The surface that the binder covers is the exposed edge of a β-strand, together with the helices that flank it. It belongs to a restriction endonuclease type IV Mrr domain-containing protein from unclassified Syntrophaceae, and the sequence shown may be one domain of that protein. The binder is a 65-residue minibinder. All structures and effects on binding here are computed predictions, and none has been measured.

Target: MREAMTEAEIHRLGVQIIRDELEREGWSILDINVNPKINPQIIARKNGTLGHVLIRTACHPKKGRIEDDYIIARCLEHASQLRAVCFFAGVRVSHAEASIRGEEQYMGTPIRGEGILVAYSGLEELRPEAVMTARGI

Starting binder: MKKIRVVLELPKGGNTVSAEKEVEDDLTPKEERKVLKELKKEVLKKAGLKKKPKGANLRLFIYYI

Predicted starting complex, target first:
Amino acid sequence: MREAMTEAEIHRLGVQIIRDELEREGWSILDINVNPKINPQIIARKNGTLGHVLIRTACHPKKGRIEDDYIIARCLEHASQLRAVCFFAGVRVSHAEASIRGEEQYMGTPIRGEGILVAYSGLEELRPEAVMTARGI
Amino acid sequence: MKKIRVVLELPKGGNTVSAEKEVEDDLTPKEERKVLKELKKEVLKKAGLKKKPKGANLRLFIYYI
Repeated sequence: MREAMTEAEIHRLGVQIIRDELEREGWSILDINVNPKINPQIIARKNGTLGHVLIRTACHPKKGRIEDDYIIARCLEHASQLRAVCFFAGVRVSHAEASIRGEEQYMGTPIRGEGILVAYSGLEELRPEAVMTARGI
Repeated sequence: MKKIRVVLELPKGGNTVSAEKEVEDDLTPKEERKVLKELKKEVLKKAGLKKKPKGANLRLFIYYI
């Protein structure tokens, strides 16, 4: 039986994908957390930089976004206390074969055990300005 | 520029085969799908297959550079 992936499965998938991409880019993975209520999802190190990576994954056509600016602020404070840089990775996932065929109504529903399309723009460094800019119109 | 990559993971214990191509950012959705179709055919050919076998995992990646 073909079943759609749950939100929790999609979150876990996005974390695993970003872990693989970070390793491919030369990061050493120090810790992973796939619980959607815990941040950061990944702690990693590259070239002397300790990174706290927040990962959000959504189904086509949406891209993962951090829910609330206070999450950004809390994660920046935590990272600062540990002398880490805070990053965000926003991920969009789509059903692979639907994407190849251009079947828009099915692209946003990844199926358990079937292929996926991942759209990813790399790590975005989070800075205090990101929170203040959103408020400072 | 963006990079489109297709990865075919054969069933557990099997080989992983990939193909990729750099393309302009301004491809239409139709042109993008054409590249995806071409890369899928390429990975199947590399694996000696005509279609994706059951249990294989097809992963597609779009990296915005």

At the start, the binder's third strand lies along the target's strand, with backbone hydrogen bonds from binder L58, L60, I62 and Y64 to target I116, V118 and Y120. The binder's first helix meets the target helix that carries A96, E97 and I100. On the other flank, binder Y63 hydrogen-bonds to target E21, and binder R5 sits near the like charge of target R24. Each design is built on the incumbent, meaning the best design so far, and compared with it. All edits are in the binder.

If the binder is given K40->Y, it will likely bind the target far better. Lysine at this position in the first helix forms a salt bridge with target E97, whereas tyrosine rests against target I100. E97 finds a new partner in binder K52, and binder L58 reaches target A96, although binder R33 loses touch with I100. The gain plausibly comes from covering a hydrophobic side chain with an aromatic ring while keeping the acid paired. This design becomes the incumbent.

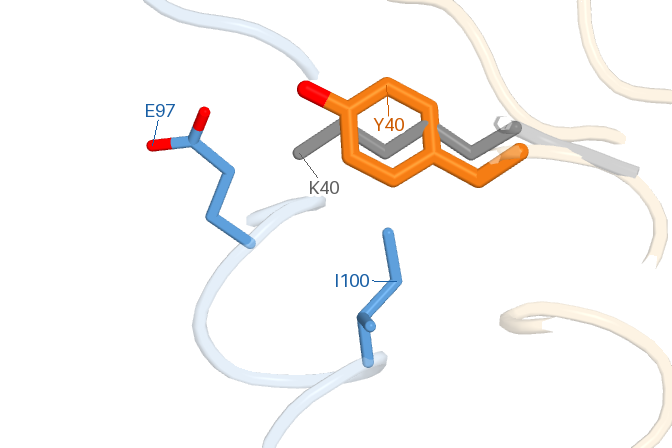
K40->Y beside target E97 and I100, with the old side chain in gray, the new one in orange and target residues in blue. Each close-up shows one of several predicted models, with close polar atoms joined by dashes; the text follows the consensus of the predictions, so the two can differ.

Once L60->M is made, the predicted interaction with the target is strengthened. Both residues, midway along the third strand, touch target A96, I100 and L117 and keep the backbone bonds to I116 and V118. The differences lie nearby: binder R33 now meets target S99, binder L36 meets L117, and binder L58 moves from A96 to G115. Methionine is unbranched and flexible, which may let the surrounding side chains settle more closely. M60 is carried forward.

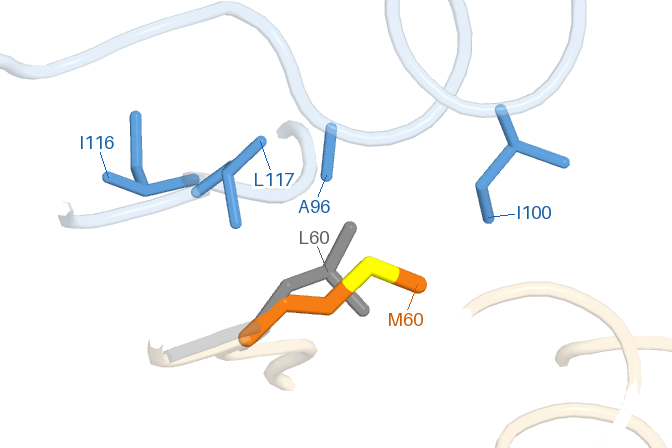
L60->M with target A96, I100, I116 and L117.

The computed outcome of I62->A is a less stable complex. Isoleucine, further along the same strand, lies against target L117 and A119. Alanine retains the backbone bonds to V118 and Y120 but reaches neither side chain, which suggests that strand pairing needs nonpolar cover here as well. I62 stays.

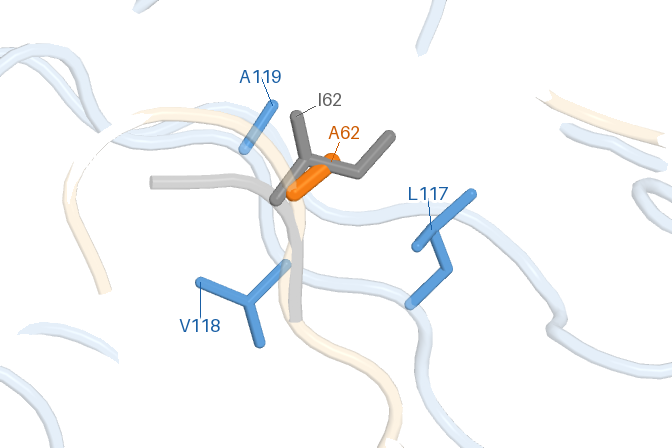
I62->A with target L117, V118 and A119.

When K37->R is modeled, the complex is essentially unaffected. Lysine in the first helix leans on target I100. Arginine does the same and adds a hydrogen bond to that residue's backbone. The extra bond brings no clear benefit, perhaps because water serves an exposed backbone group about as well. The incumbent keeps K37.

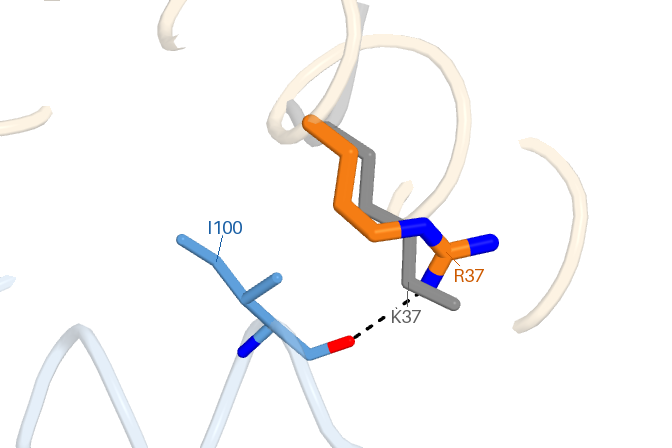
K37->R with target I100.

With the incumbent as the baseline, R59->A sharply lowers predicted affinity. Arginine in the third strand touches target I116, and so does alanine, so the contacts do not explain the drop. The long side chain may cover I116 more fully or help support the binder's own strand. R59 is retained.

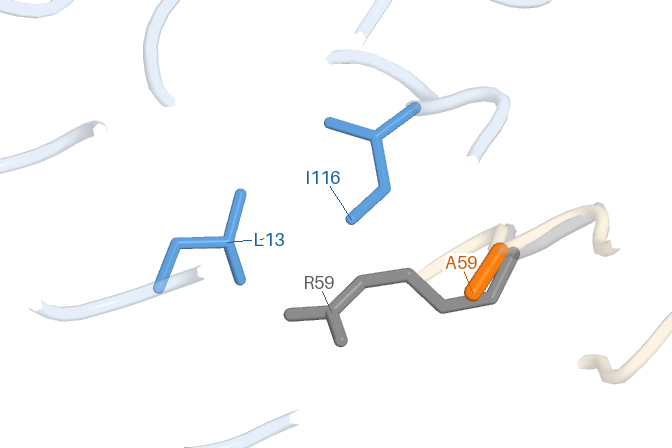
R59->A with target L13 and I116.

Given M60->F, the binder is expected to bind far worse. Phenylalanine reaches the same target residues as methionine, A96, I100 and L117, and the backbone bonds survive. Around it, however, binder L36 leaves L117, binder L58 leaves G115, and the salt bridge from binder K52 to E97 breaks. The rigid ring seems too bulky for this space and may prop the neighboring surfaces apart. The edit is dropped.

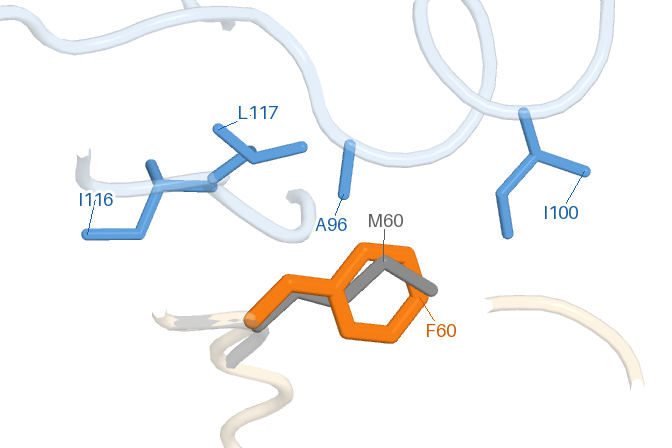
M60->F with target A96, I100, I116 and L117.

Once M60->S is made, the modeled interaction is severely undermined. Serine keeps the backbone bonds and still touches target L117, but falls short of A96 and I100. Binder L58 and I62 also lose their contacts with G115 and A119. Binder L36 gains a contact with I100 and binder R59 a salt bridge with target D20, evidently without making up the loss. Taken with leucine and phenylalanine, this suggests a hydrophobic pocket that needs filling but is particular about shape. M60 stays.

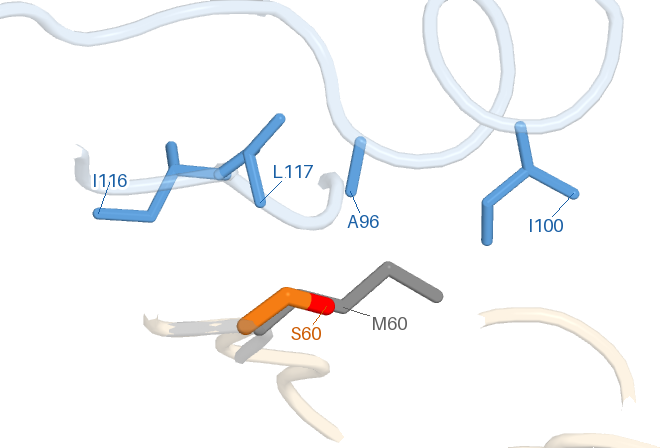
M60->S with target A96, I100, I116 and L117.

The predicted outcome of L58->V is a strongly destabilized complex. Leucine, near the beginning of the third strand, lies against target G115. Valine preserves the backbone bond to I116 but loses that contact, and binder K52 again parts from E97. Glycine has no side chain to offer, so the binder probably has to supply the reach, and valine is a carbon shorter. The incumbent stands.

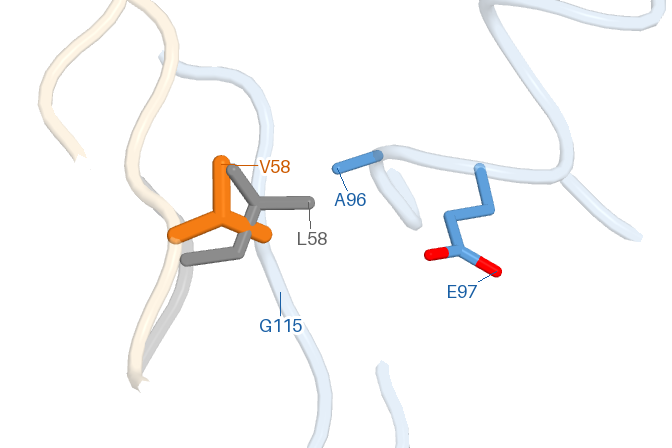
L58->V with target A96, E97 and G115.

When L58->K is modeled, the complex fares far worse. The binder no longer settles into a reliable position on the target, so there are no new contacts to set against those of leucine with G115 and I116. Lysine has length to spare, but its charge may be poorly tolerated where a nonpolar side chain meets the target. L58 is kept.

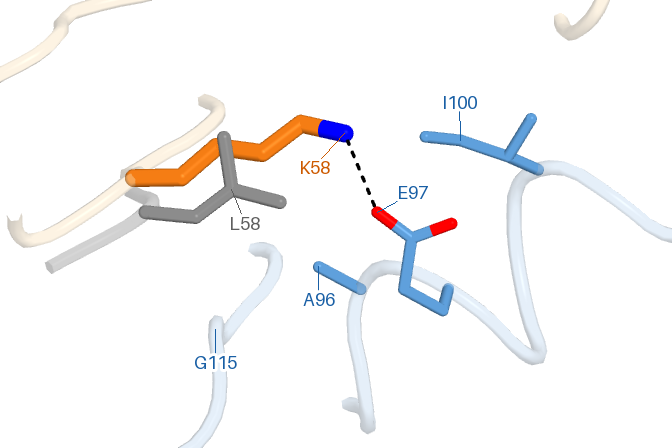
L58->K with target A96, E97, I100 and G115.

Against the incumbent, R33->V leaves predicted affinity at about baseline. Arginine in the first helix stretches across target S99, I100 and G102, while valine touches only I100. Binder I62 also loses its contact with A119. The reach to S99 and G102 appears to add little, at least when I100 stays covered. With no gain, R33 remains.

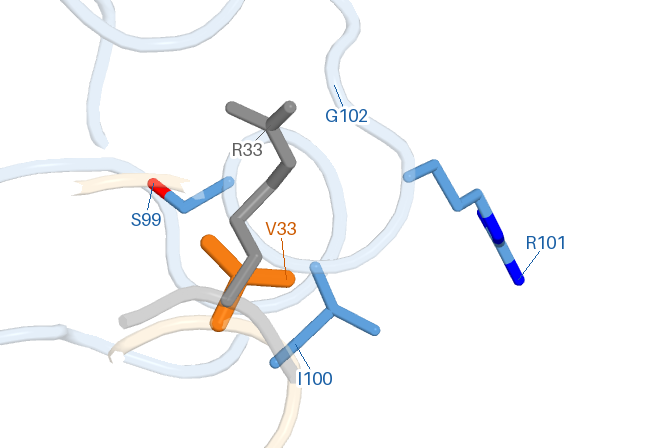
R33->V with target S99, I100, R101 and G102.

If the binder is given Y64->Q, it will likely bind the target better. At this end of the third strand, both residues bond to the backbone of target Y120 and touch S121. The new contacts appear in the first helix, where binder L36 meets target I100 and binder K37 hydrogen-bonds to its backbone. A flexible polar side chain may suit the spot beside serine and let the binder seat a little differently, though the local contacts do not show why. This design is the new incumbent.

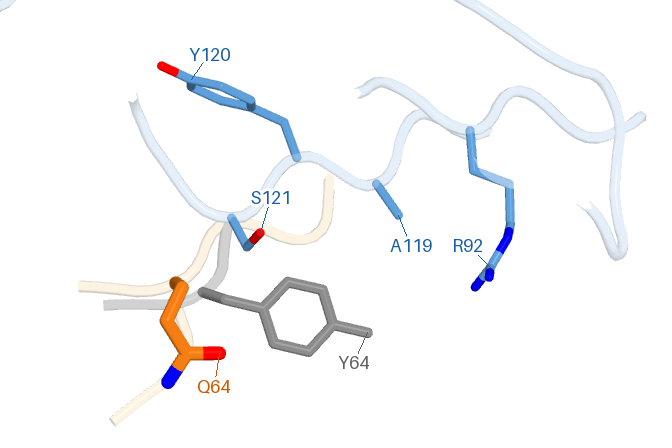
Y64->Q with target R92, A119, Y120 and S121.

Once I62->T is made, the predicted interaction is weakened. Threonine is β-branched like isoleucine and maintains the backbone bonds to target V118 and Y120, but the contact with L117 disappears. As with alanine, the likely shortfall is hydrophobic bulk, and a strand-friendly shape does not replace it. I62 is retained.

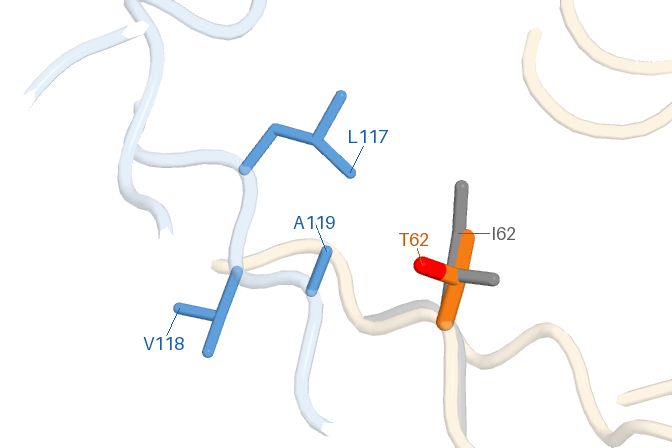
I62->T with target L117, V118 and A119.

The computed outcome of E32->I is a complex of about the same stability. This position in the first helix makes no lasting contact with the target as either glutamate or isoleucine. Trading a charge for a hydrophobic group therefore has little to act on, and the edit is not kept.

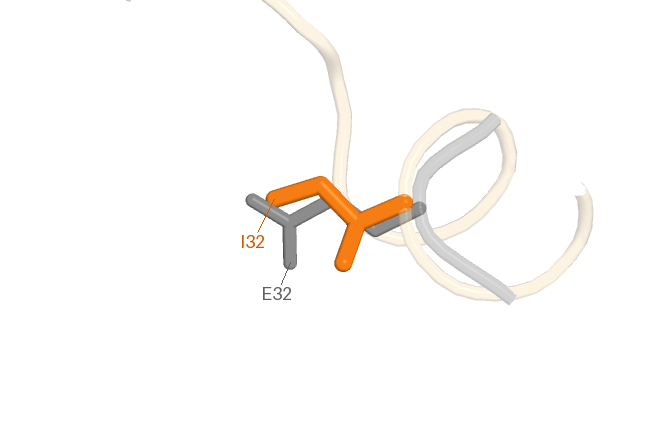
E32->I, with no target residue near enough to be drawn.

When R33->W/L58->I/Y63->H/Q64->N is modeled, the complex is greatly destabilized, and the binder shifts on the target. W33 touches target S99 and I100 but not G102. I58 trades G115 for I100 and adds a backbone bond to V118. H63 only grazes E21, R24 and E25, where tyrosine lay against E21 and Y120, and N64 loses glutamine's hold on Y120 and S121.

In the shifted pose, binder R5, K52 and R59 pick up packing contacts with target R24, E97 and I17, respectively. Meanwhile binder L36 loses I100, K37 loses its hydrogen bond and M60 loses A96. The far end of the strand pairing appears to have loosened, but the loss cannot be assigned to any one of the edits. None is carried forward.

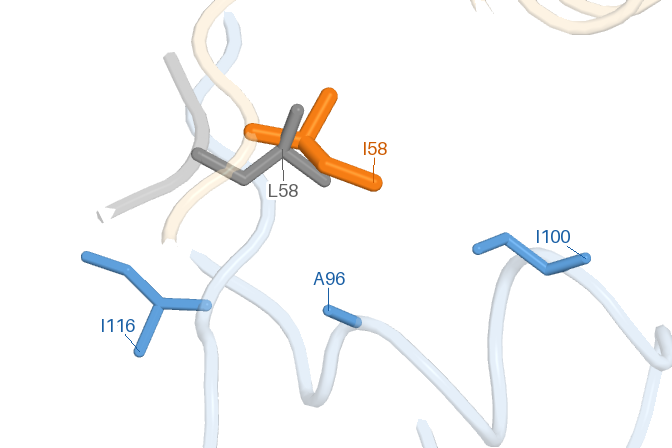
L58->I with target A96, I100 and I116, the old binder laid onto the new pose.

With the incumbent as the baseline, T28->S keeps predicted affinity about level. Neither residue in this binder loop has a steady contact with the target. The hydrogen bond from binder K37 to the I100 backbone lapses without evident cost, another sign that it contributes little. T28 stays.

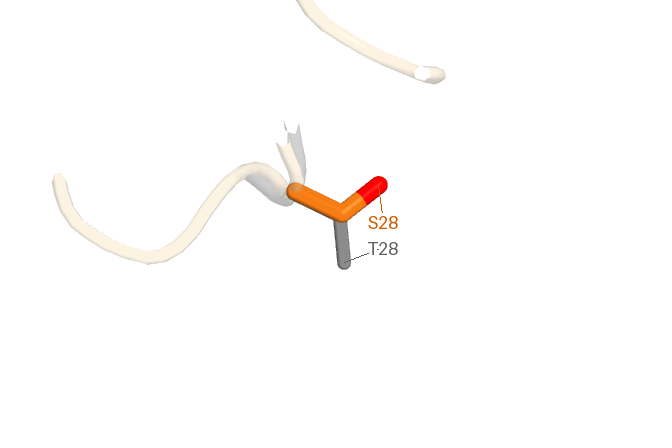
T28->S, with no target residue close enough to be shown.

Given I4->V/E22->I/K37->R/Y63->I, the binder is expected to bind better. Positions 4 and 22, in the first and second strands, make no steady target contact before or after. R37 touches target I100 and bonds to its backbone, just as lysine does in the incumbent. I63 stays against target E21 but gives up tyrosine's contact with Y120.

The contacts offer no clear reason for the gain. Valine and isoleucine both favor β-strands, so a firmer binder sheet is one possibility. K37->R alone was neutral in an earlier background, and the other edits are not tested singly, so the credit belongs to the set. All four enter the incumbent.

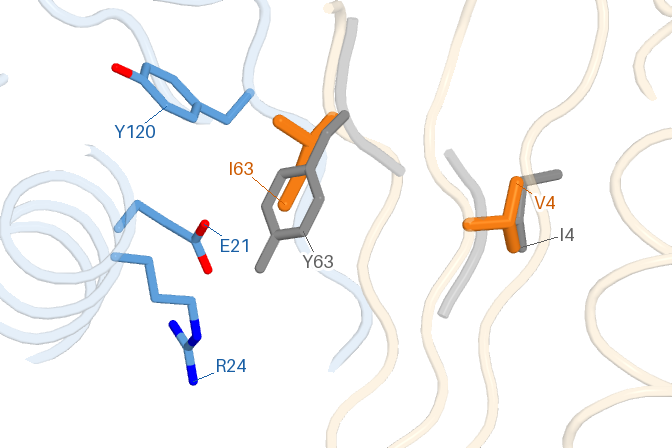
Y63->I and I4->V with target E21, R24 and Y120.

Once F61->A is made, the predicted interaction is about as strong as in the incumbent. Phenylalanine in the third strand rests on target V118, while alanine only brushes E21, L117 and V118. Elsewhere, binder K3 forms a salt bridge with target E25, binder R5 lies against E21 and binder R59 reaches I17. These contacts may offset the missing ring. F61 is kept, since nothing is gained.

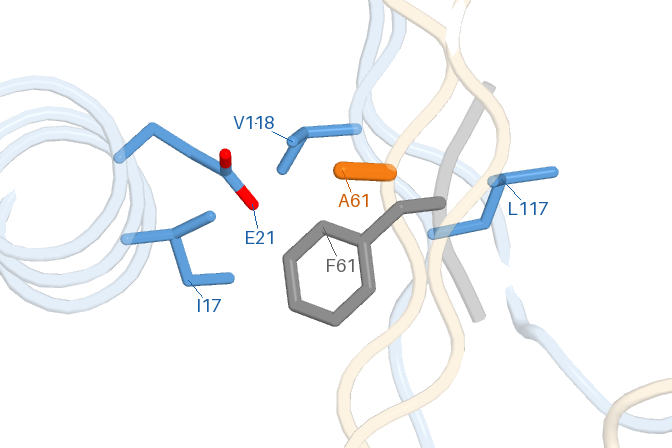
F61->A with target I17, E21, L117 and V118.

The best design overall carries I4->V/E22->I/K37->R/K40->Y/L60->M/Y63->I/Y64->Q. It is predicted to bind far better than the starting binder, and its interface is modeled with confidence.

Final binder: MKKVRVVLELPKGGNTVSAEKIVEDDLTPKEERKVLRELYKEVLKKAGLKKKPKGANLRMFIIQI

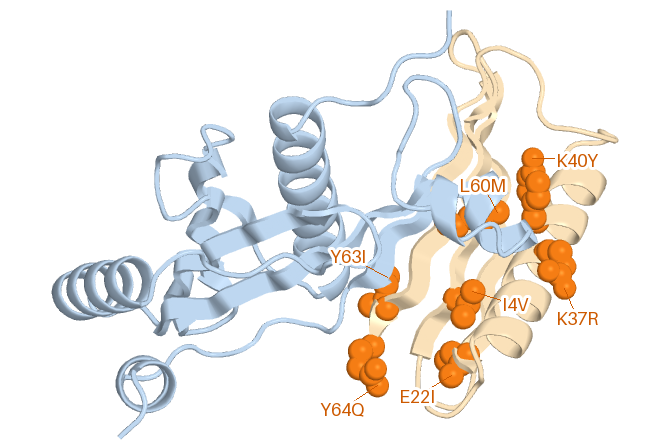
The whole final complex, with the target in pale blue, the binder in pale orange and the side chains that differ from the start as orange spheres.

For this target, the predictions favor a strand paired with I116, V118 and Y120 through binder positions 58, 60, 62 and 64, backed by well-fitted nonpolar side chains over target A96, I100, G115 and L117. Methionine does best of the residues tried at 60, with leucine behind it. Leucine suits 58, and isoleucine suits 62. Tyrosine at 40 is favored over lysine, covering target I100 while binder K52 pairs with E97. Glutamine is preferred to tyrosine at 64, and arginine is worth keeping at 59, although the contacts explain neither preference well. Isoleucine at 63 is supported only as part of a group of edits.

Binder positions 33, 37 and 61 tolerate the single replacements tried, as do 28 and 32, which lack steady target contacts. The predictions argue against phenylalanine or serine at 60, valine or lysine at 58, alanine at 59, and small or polar residues at 62. Several of these leave the backbone hydrogen bonds intact and still fare worse, so a design should be judged by how its side chains fit the surface beside the paired strand.